Single substitutions in a minibinder directed at 5-hydroxyisourate hydrolase

The target is 5-hydroxyisourate hydrolase from Saccharomycetales.

Target sequence: MVDPITCHILDTTLGKPASNVIVQLYHVSDTSETAKIQQFAISRTDNDGRIKNWTFDQNNADNEKYGIQGNQWVKLVPGVYKIKFLTGKYFINQNNNRTFFPYVEIIFQVDDPDEHYHIPLLLSNHSYTTYRGS

Starting binder sequence: SDEERREAMEQAVKVAEEMLEQAKRNGSDPELIRRIKRLLYKARKALKNGEYSRDILYRLFTAIVTIKRGNPSINIDISPLFRLIMR

In silico complex, binder last:
């Protein structure tokens, strides 16, 4: 069973999936400079560089607003979201390398709750690229 | 699935063919043209032999992305391939 938001990371320096990357999801209240940004989910990429399911903070009072019941994402709520990839830790673990991108954040809009939203990331020491995957 | 990976490999061949055509048309450095020819050869061989593992696809796609980034005169929409590989 796949959650309504997923991601996939390919390390384009190595030509390999980026595994064990910590990734966080946030709800963004609006697109203004004063938007409230609140983390509601976290996971770690698998051996193929993918996250298909998330872990949710059971103590988050806003879980029902985000369509989360217990540890299940039961519906996708339209709104603005942010996905944050902890790329700095990944590069340090890979080669003990300094990184230009200590993390990468992508803000995206969910309009149709019945669609699946897939956020792919091409990642190297010198660039990153995303595209709307779904 | 094997069918999805085969489709991705077919798209990789098409992208490499267009890259080569543009590089020749642009009068690109012979070393770049040889690099693209080798990429195309590898993609075609993989498709012919039914070798479309994720590992092969990721490496071919990375080569395509790397060549495109280093050679701005090559103007190819890689979005269809991107979607197939990164799905």
């Amino acid at each position: 069973m796949v959650d309504p938001i997923t991601c996939h990371i390919l390390d384009t320096t190595l030509g390999k999936p980026a595994s064990n990357v910590i990734v966080q999801l946030y709800h963004v209240s609006d697109t203004s400079e004063t938007a409230k940004i609140q983390q509601f989910a976290i996971s770690r990429t698998d051996n193929d560089g993918r996250i298909k399911n998330w872990t949710f903070d059971q103590n988050n009072a806003d879980n029902e607003k985000y369509g989360i019941q217990g540890n299940q994402w039961v519906k996708l709520v339209p709104g603005v979201y942010k996905i944050k990839f902890l790329t700095g830790k990944y590069f340090i673990n890979q080669n003990n390398n300094r990184t230009f991108f200590p993390y990468v954040e992508i803000i995206f809009q969910v309009d149709d709750p019945d669609e699946h939203y897939h956020i792919p990331l091409l990642l190297s020491n010198h660039s990153y690229t995303t595209y709307r995957g779904s | 699935s094997d069918e999805e990976r085969r489709e991705a490999m077919e798209q990789a061949v098409k992208v490499a063919e267009e890259m080569l055509e543009q590089a020749k048309r642009n009068g690109s450095d012979p070393e770049l043209i040889r690099r693209i020819k080798r990429l195309l050869y590898k993609a075609r061989k993989a498709l012919k032999n039914g070798e479309y593992s994720r590992d092969i696809l990721y490496r071919l796609f990375t080569a395509i992305v790397t060549i495109k980034r280093g050679n701005p005169s090559i103007n190819i929409d890689i979005s269809p391939l991107f979607r197939l590989i990164m799905r």

All structures are computer models, and all effects on binding are predicted from them rather than measured.

Step 1. R69Q alters a residue in the binder's third helix that hydrogen-bonds to target T12, S127 and T129. The predicted effect on binding is neutral. Glutamine keeps only the bond to T129, suggesting that the full arginine network is dispensable. The starting sequence remains the working design.

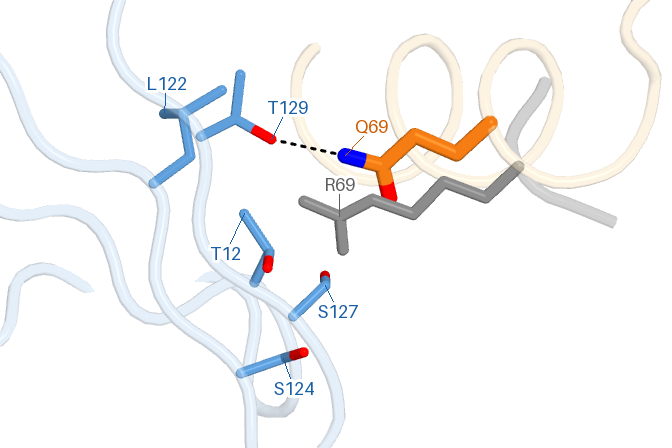
R69Q beside target T12, S127 and T129, with the old side chain gray, the new one orange and target residues blue. Here and below, any dashes link polar atoms that lie close in one sampled model; the description keeps to bonds found in a majority of the models.

Step 2. T62H replaces a helix 3 threonine that rests against target T12 and G15. With this change, the binder is expected to bind much less avidly. No reliable bound arrangement emerges, possibly because the imidazole ring is too bulky for the site. T62 stays.

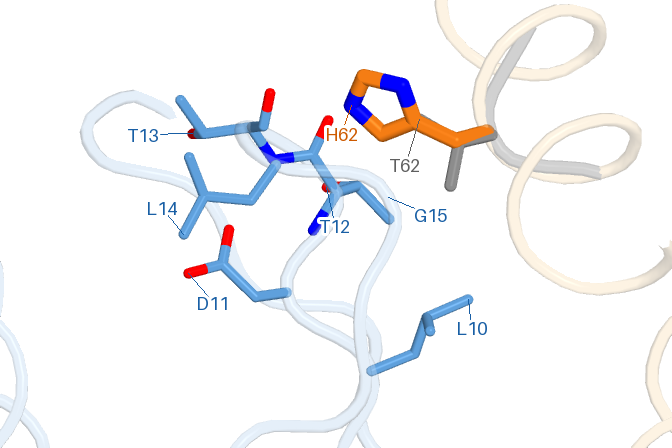
T62H laid onto the earlier design's pose, near target L10, T12 and G15.

Step 3. V13I changes a helix 1 residue with no persistent target contact. The variant is predicted to bind about equally well. Isoleucine makes no lasting contact either, so its extra carbon appears to add nothing to the interface. V13 stays.

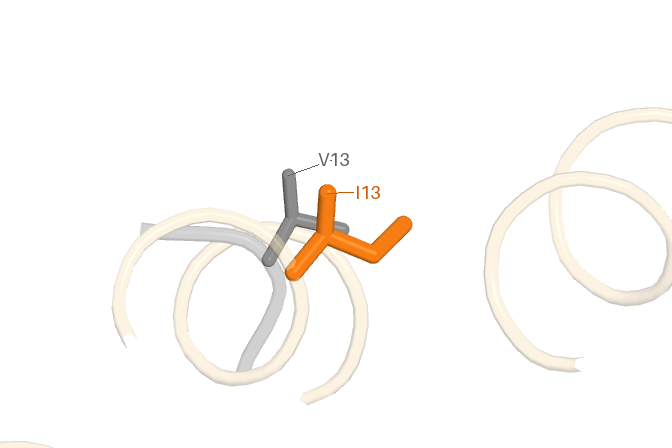
V13I, with no target residue near enough to draw.

Step 4. T62V exchanges the hydroxyl of the threonine facing target T12 and G15 for a methyl group. Predicted binding is impaired, and the model cannot place the variant with confidence. Valine is close to threonine in size, so a fully nonpolar branch may be harder to accommodate here. The change is dropped.

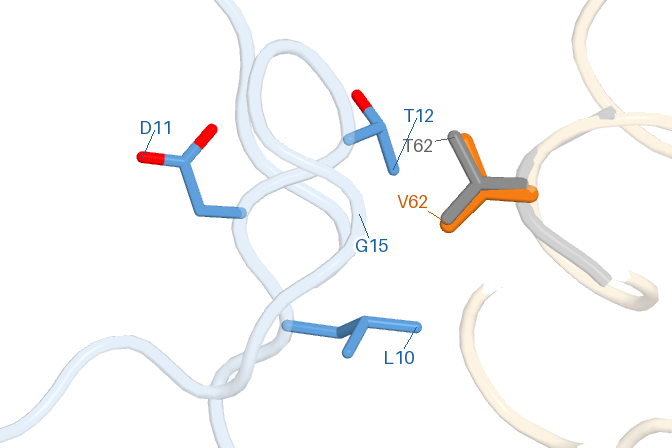
T62V near target L10, T12 and G15.

Step 5. M86F alters a helix 4 methionine that lies against target H8, I9, L10, P120 and L122, with its backbone hydrogen-bonded to H8 and H118. Modelled binding deteriorates sharply, and no dependable docking is found. A rigid ring presumably cannot occupy the space that a flexible, unbranched chain fills. M86 stays.

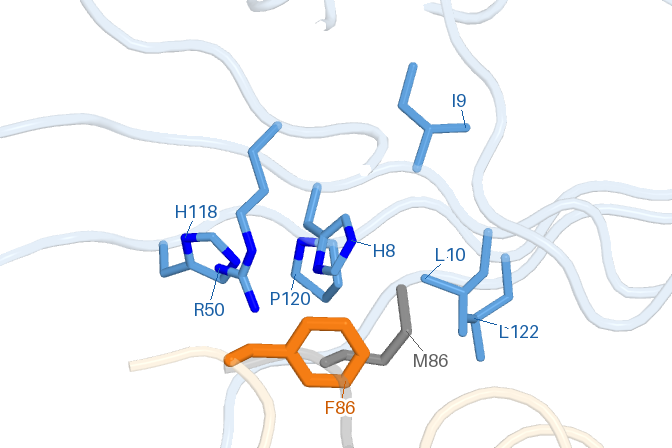
M86F among target H8, L10, H118, P120 and L122.

Step 6. Y58L replaces a helix 3 tyrosine that hydrogen-bonds to target H8 and D48 and lies against both, as well as L10 and P17. Binding drops steeply, per the model, which leaves the variant's placement uncertain. Leucine offers neither the hydroxyl nor the broad aromatic face, and either loss could be responsible. Y58 stays.

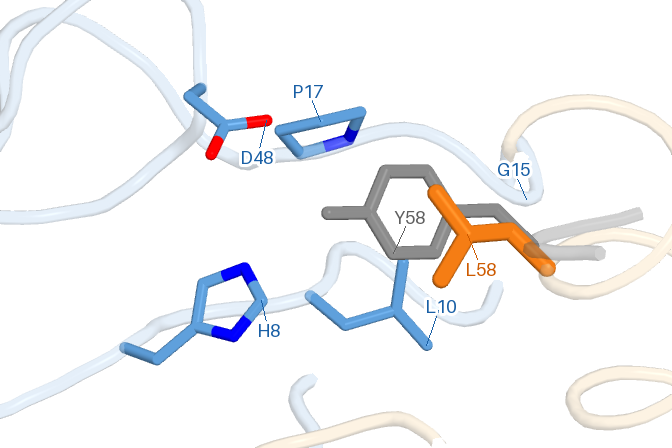
Y58L near target H8, L10, P17 and D48.

Step 7. R59K changes a helix 3 arginine that only grazes target G15. The computed binding outlook is neutral. Lysine keeps the positive charge and forms a hydrogen bond to the backbone of target L14, but this peripheral contact seems to be worth little. R59 is retained.

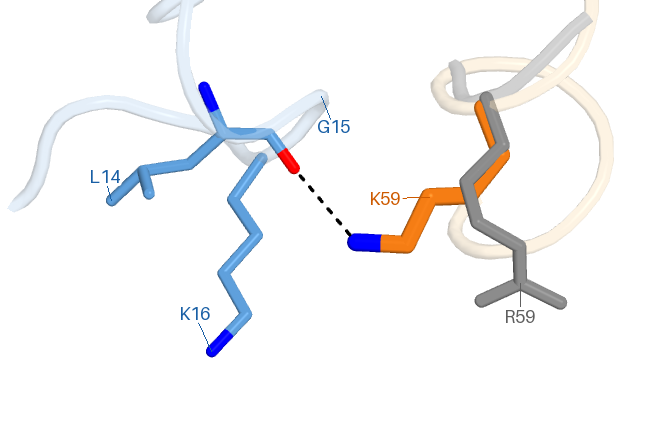
R59K beside target L14, G15 and K16.

Step 8. R87D reverses the side-chain charge of the binder's terminal loop residue, whose only contact is a hydrogen bond from its backbone to target R50. With this change, the binder is predicted to bind more avidly. Aspartate keeps that bond, rests against target G133, and hydrogen-bonds to Y131 and to both the side chain and backbone of S134. Its short carboxylate seems well placed to accept bonds from the end of the target chain. R87D enters the working design.

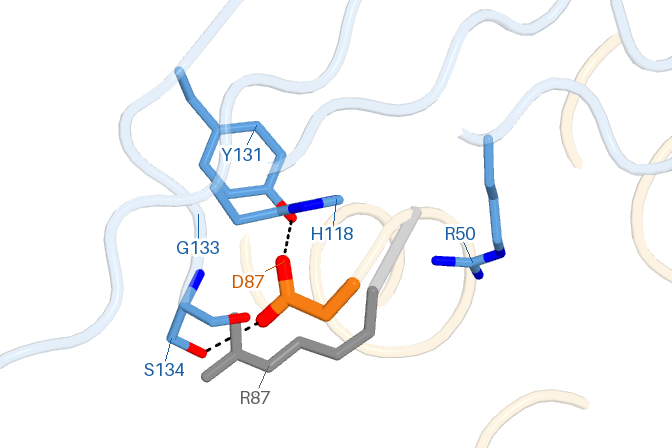
R87D with target R50, Y131, G133 and S134.

Step 9. D87Q puts a longer, neutral amide in place of the aspartate bonded to target Y131 and S134. The variant is predicted to bind worse. Glutamine preserves the backbone link to target R50, touches G133 and bonds to its backbone, but loses Y131 and S134. Length, charge or both may matter. D87 stays.

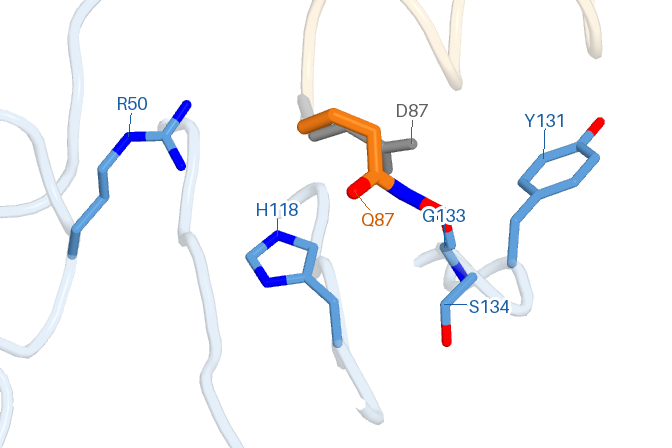
D87Q with target R50, Y131, G133 and S134.

Step 10. M86L introduces a branched side chain where methionine meets target H8, I9, L10, P120 and L122. Predicted binding is severely impaired. Leucine keeps the backbone bonds and most of the packing, although it loses target I9 and binder F82 loses target P120. These modest differences hardly explain so large a fall, but together with M86F the result suggests a need for methionine's slender shape. The change is dropped.

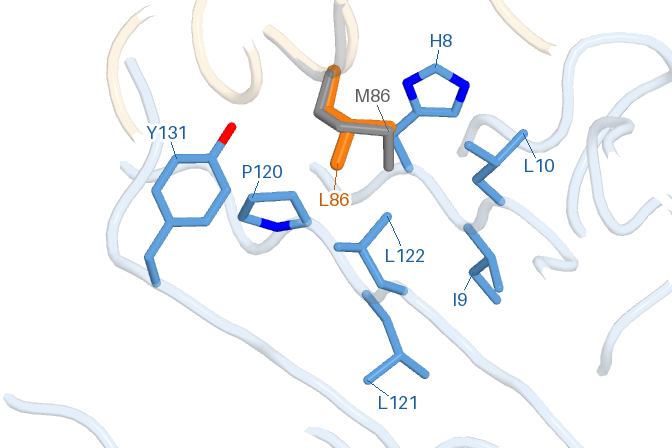
M86L among target H8, I9, L10, P120 and L122.

Step 11. T62A trims the threonine that contacts target T12 and G15 to a methyl group. Modelled binding improves. Alanine touches only T12, while binder R69 now rests against target S127. Given the histidine and valine results, a smaller side chain plausibly lets helix 3 settle more comfortably against this target loop. T62A joins R87D in the working design.

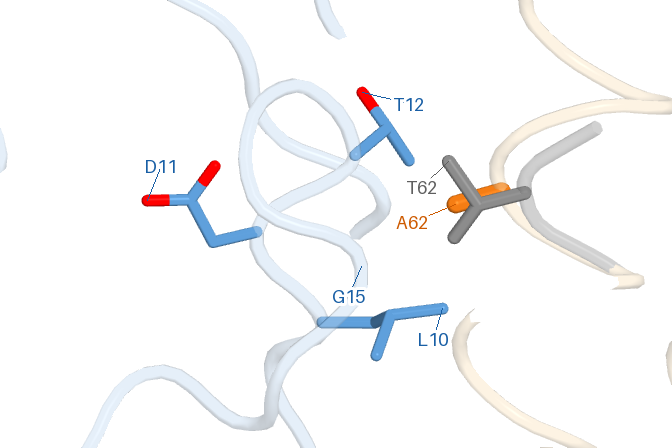
T62A near target L10, T12 and G15.

Step 12. A62L enlarges the alanine that sits against target T12. Binding falls sharply, per the model, and no trustworthy complex is obtained. Limited room is the likely reason, since every larger residue tried here, polar or not, fares worse than alanine. A62 stays.

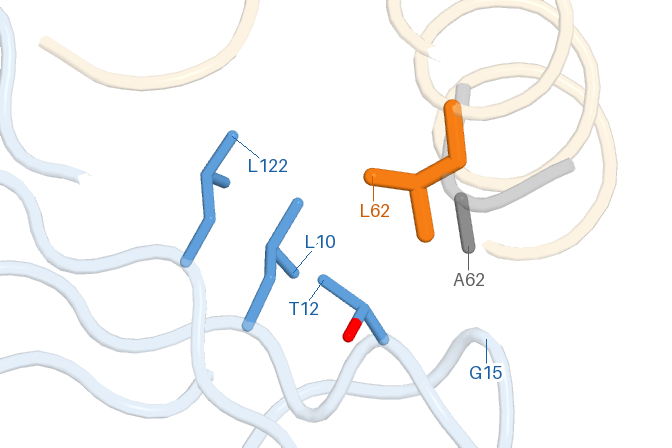
A62L near target L10, T12, G15 and L122.

Step 13. F61Y adds a hydroxyl to the helix 3 ring that lies on target L10 and L122. The predicted binding outlook is strongly negative. Tyrosine keeps both contacts. Elsewhere, binder R69 gains a bond to the target L122 backbone, the M86 backbone gains one to target R50, and binder R83 loses target Y131. These shifts do not clearly explain the result, though burying a hydroxyl against leucines could be costly. F61 stays.

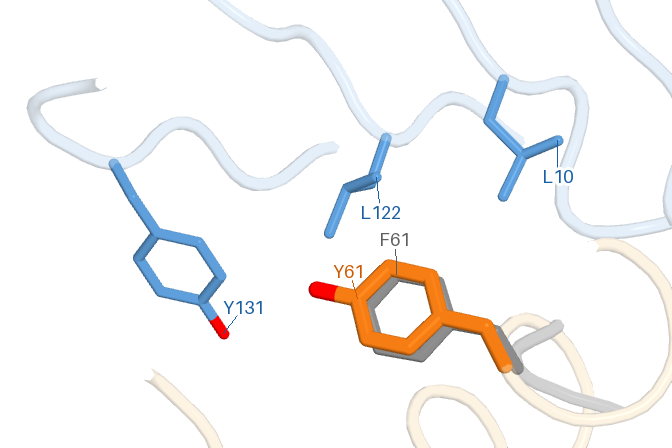
F61Y beside target L10, L122 and Y131.

Step 14. R69Q is tried again, in a working design where the arginine touches and hydrogen-bonds to target S127. The binder is expected to bind about as well as before. Glutamine keeps a hydrogen bond to S127, again suggesting that a neutral polar side chain suffices here. R69 is retained.

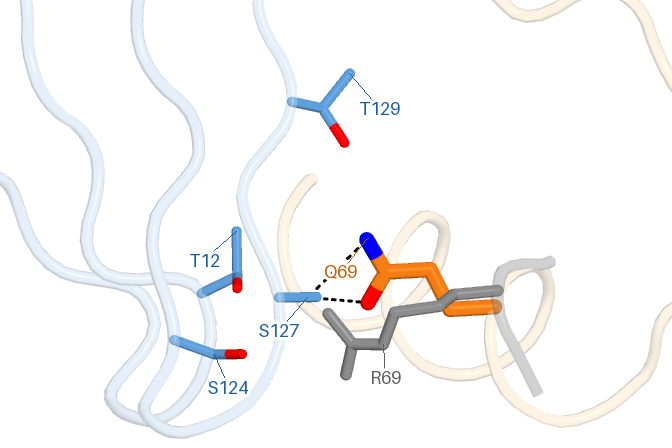
R69Q near target T12, S124, S127 and T129.

Step 15. R59S shortens and neutralizes the arginine that brushes target G15. The variant is predicted to bind about equally well. Serine makes the same marginal contact, and with R59K this implies that neither length nor charge matters much at this position. The working design is unchanged.

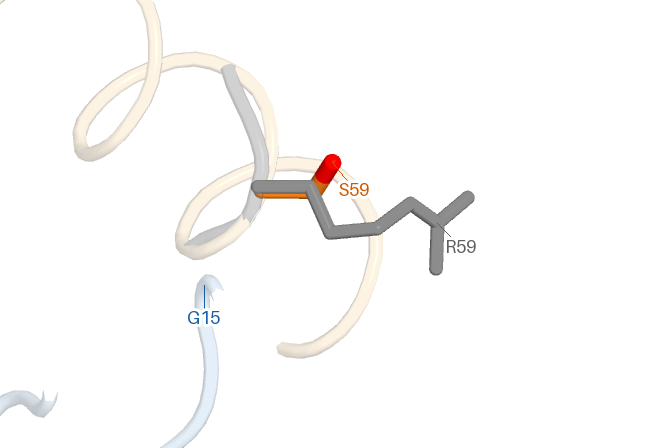
R59S beside target G15.

Step 16. D55E lengthens an acidic helix 3 residue in marginal contact with target G15. Predicted binding is preserved. Glutamate has no persistent target contact, so the position probably contributes little. D55 stays.

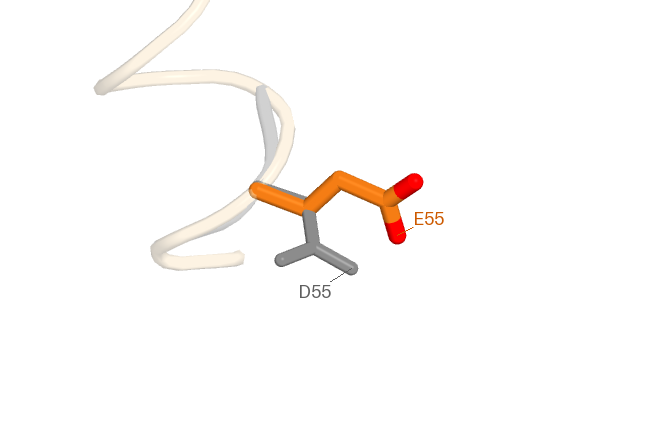
D55E, with no target residue within drawing range.

Step 17. F82M replaces a helix 4 ring that lies against target P120, L122 and Y131. Modelled binding improves greatly. Methionine keeps L122 and Y131 but gives up P120, and binder R69 gains a hydrogen bond to the backbone of target L122. The flexible chain may fit this nonpolar surface better and let neighboring residues settle, although the contacts only partly explain the size of the gain. F82M joins T62A and R87D in the working design.

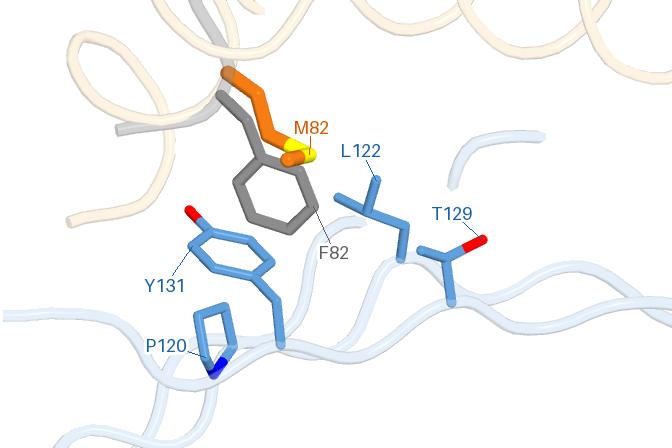
F82M with target P120, L122 and Y131.

Step 18. D87R restores the original arginine in place of the aspartate that engages target Y131, G133 and S134. Binding drops steeply, per the model. Only the backbone bond to target R50 survives. A long cation cannot replace the carboxylate as a hydrogen-bond acceptor and may also be unwelcome near R50. D87 stays.

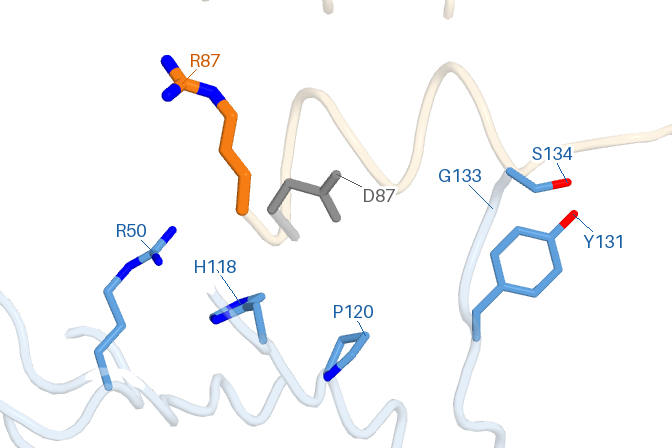
D87R with target R50, Y131, G133 and S134.

Step 19. D87S substitutes a small hydroxyl side chain for the same aspartate, with its contacts to target Y131, G133 and S134. The computed binding outlook is strongly negative. Serine also leaves only the backbone bond to target R50. Being short and polar appears insufficient, as only aspartate, of the residues tried, bonds to Y131 and S134. The change is dropped.

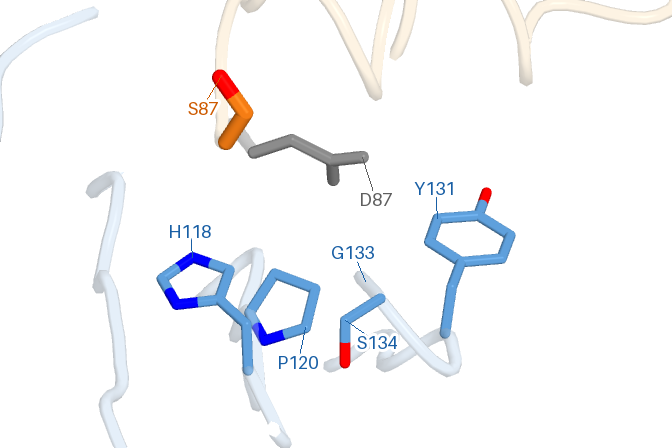
D87S near target Y131, G133 and S134.

The best design overall carries T62A+F82M+R87D. It is predicted to bind far better than the starting binder, and its interface is modelled with confidence.

Final binder sequence: SDEERREAMEQAVKVAEEMLEQAKRNGSDPELIRRIKRLLYKARKALKNGEYSRDILYRLFAAIVTIKRGNPSINIDISPLMRLIMD

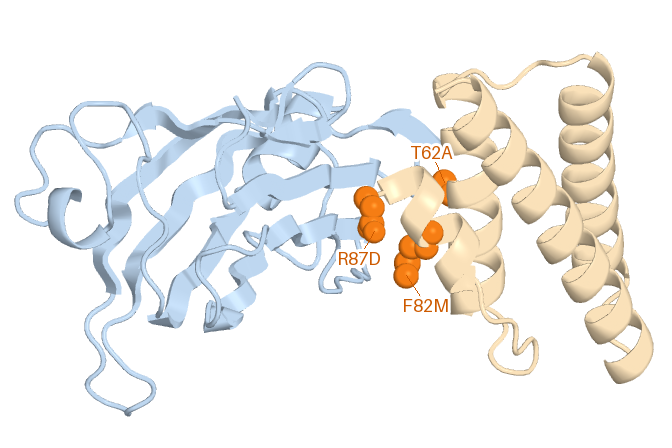
The final complex, with the target pale blue, the binder pale orange and the side chains that differ from the start as orange spheres.

The predictions favor a binder that covers the target's strand residues L10, P120 and L122 with closely fitted nonpolar side chains. On the binder, that means phenylalanine at 61 and flexible methionines at 82 and 86. They also favor tyrosine at 58, bonded to target H8 and D48, a small alanine at 62 facing target T12, and aspartate at 87, bonded to target Y131 and S134.

Binder R54 forms a salt bridge with target D48, T66 bonds to the target T12 backbone, and R83 rests on target Y131, while V65 covers target L122, but none of these binder positions is varied. Position 69 tolerates arginine or glutamine in the backgrounds tested, and the changes at 13, 55 and 59 make little predicted difference. The models disfavor side chains larger than alanine at 62, leucine at 58, a hydroxyl on the ring at 61, an aromatic or branched replacement at 86, and loss of the side-chain carboxylate at 87.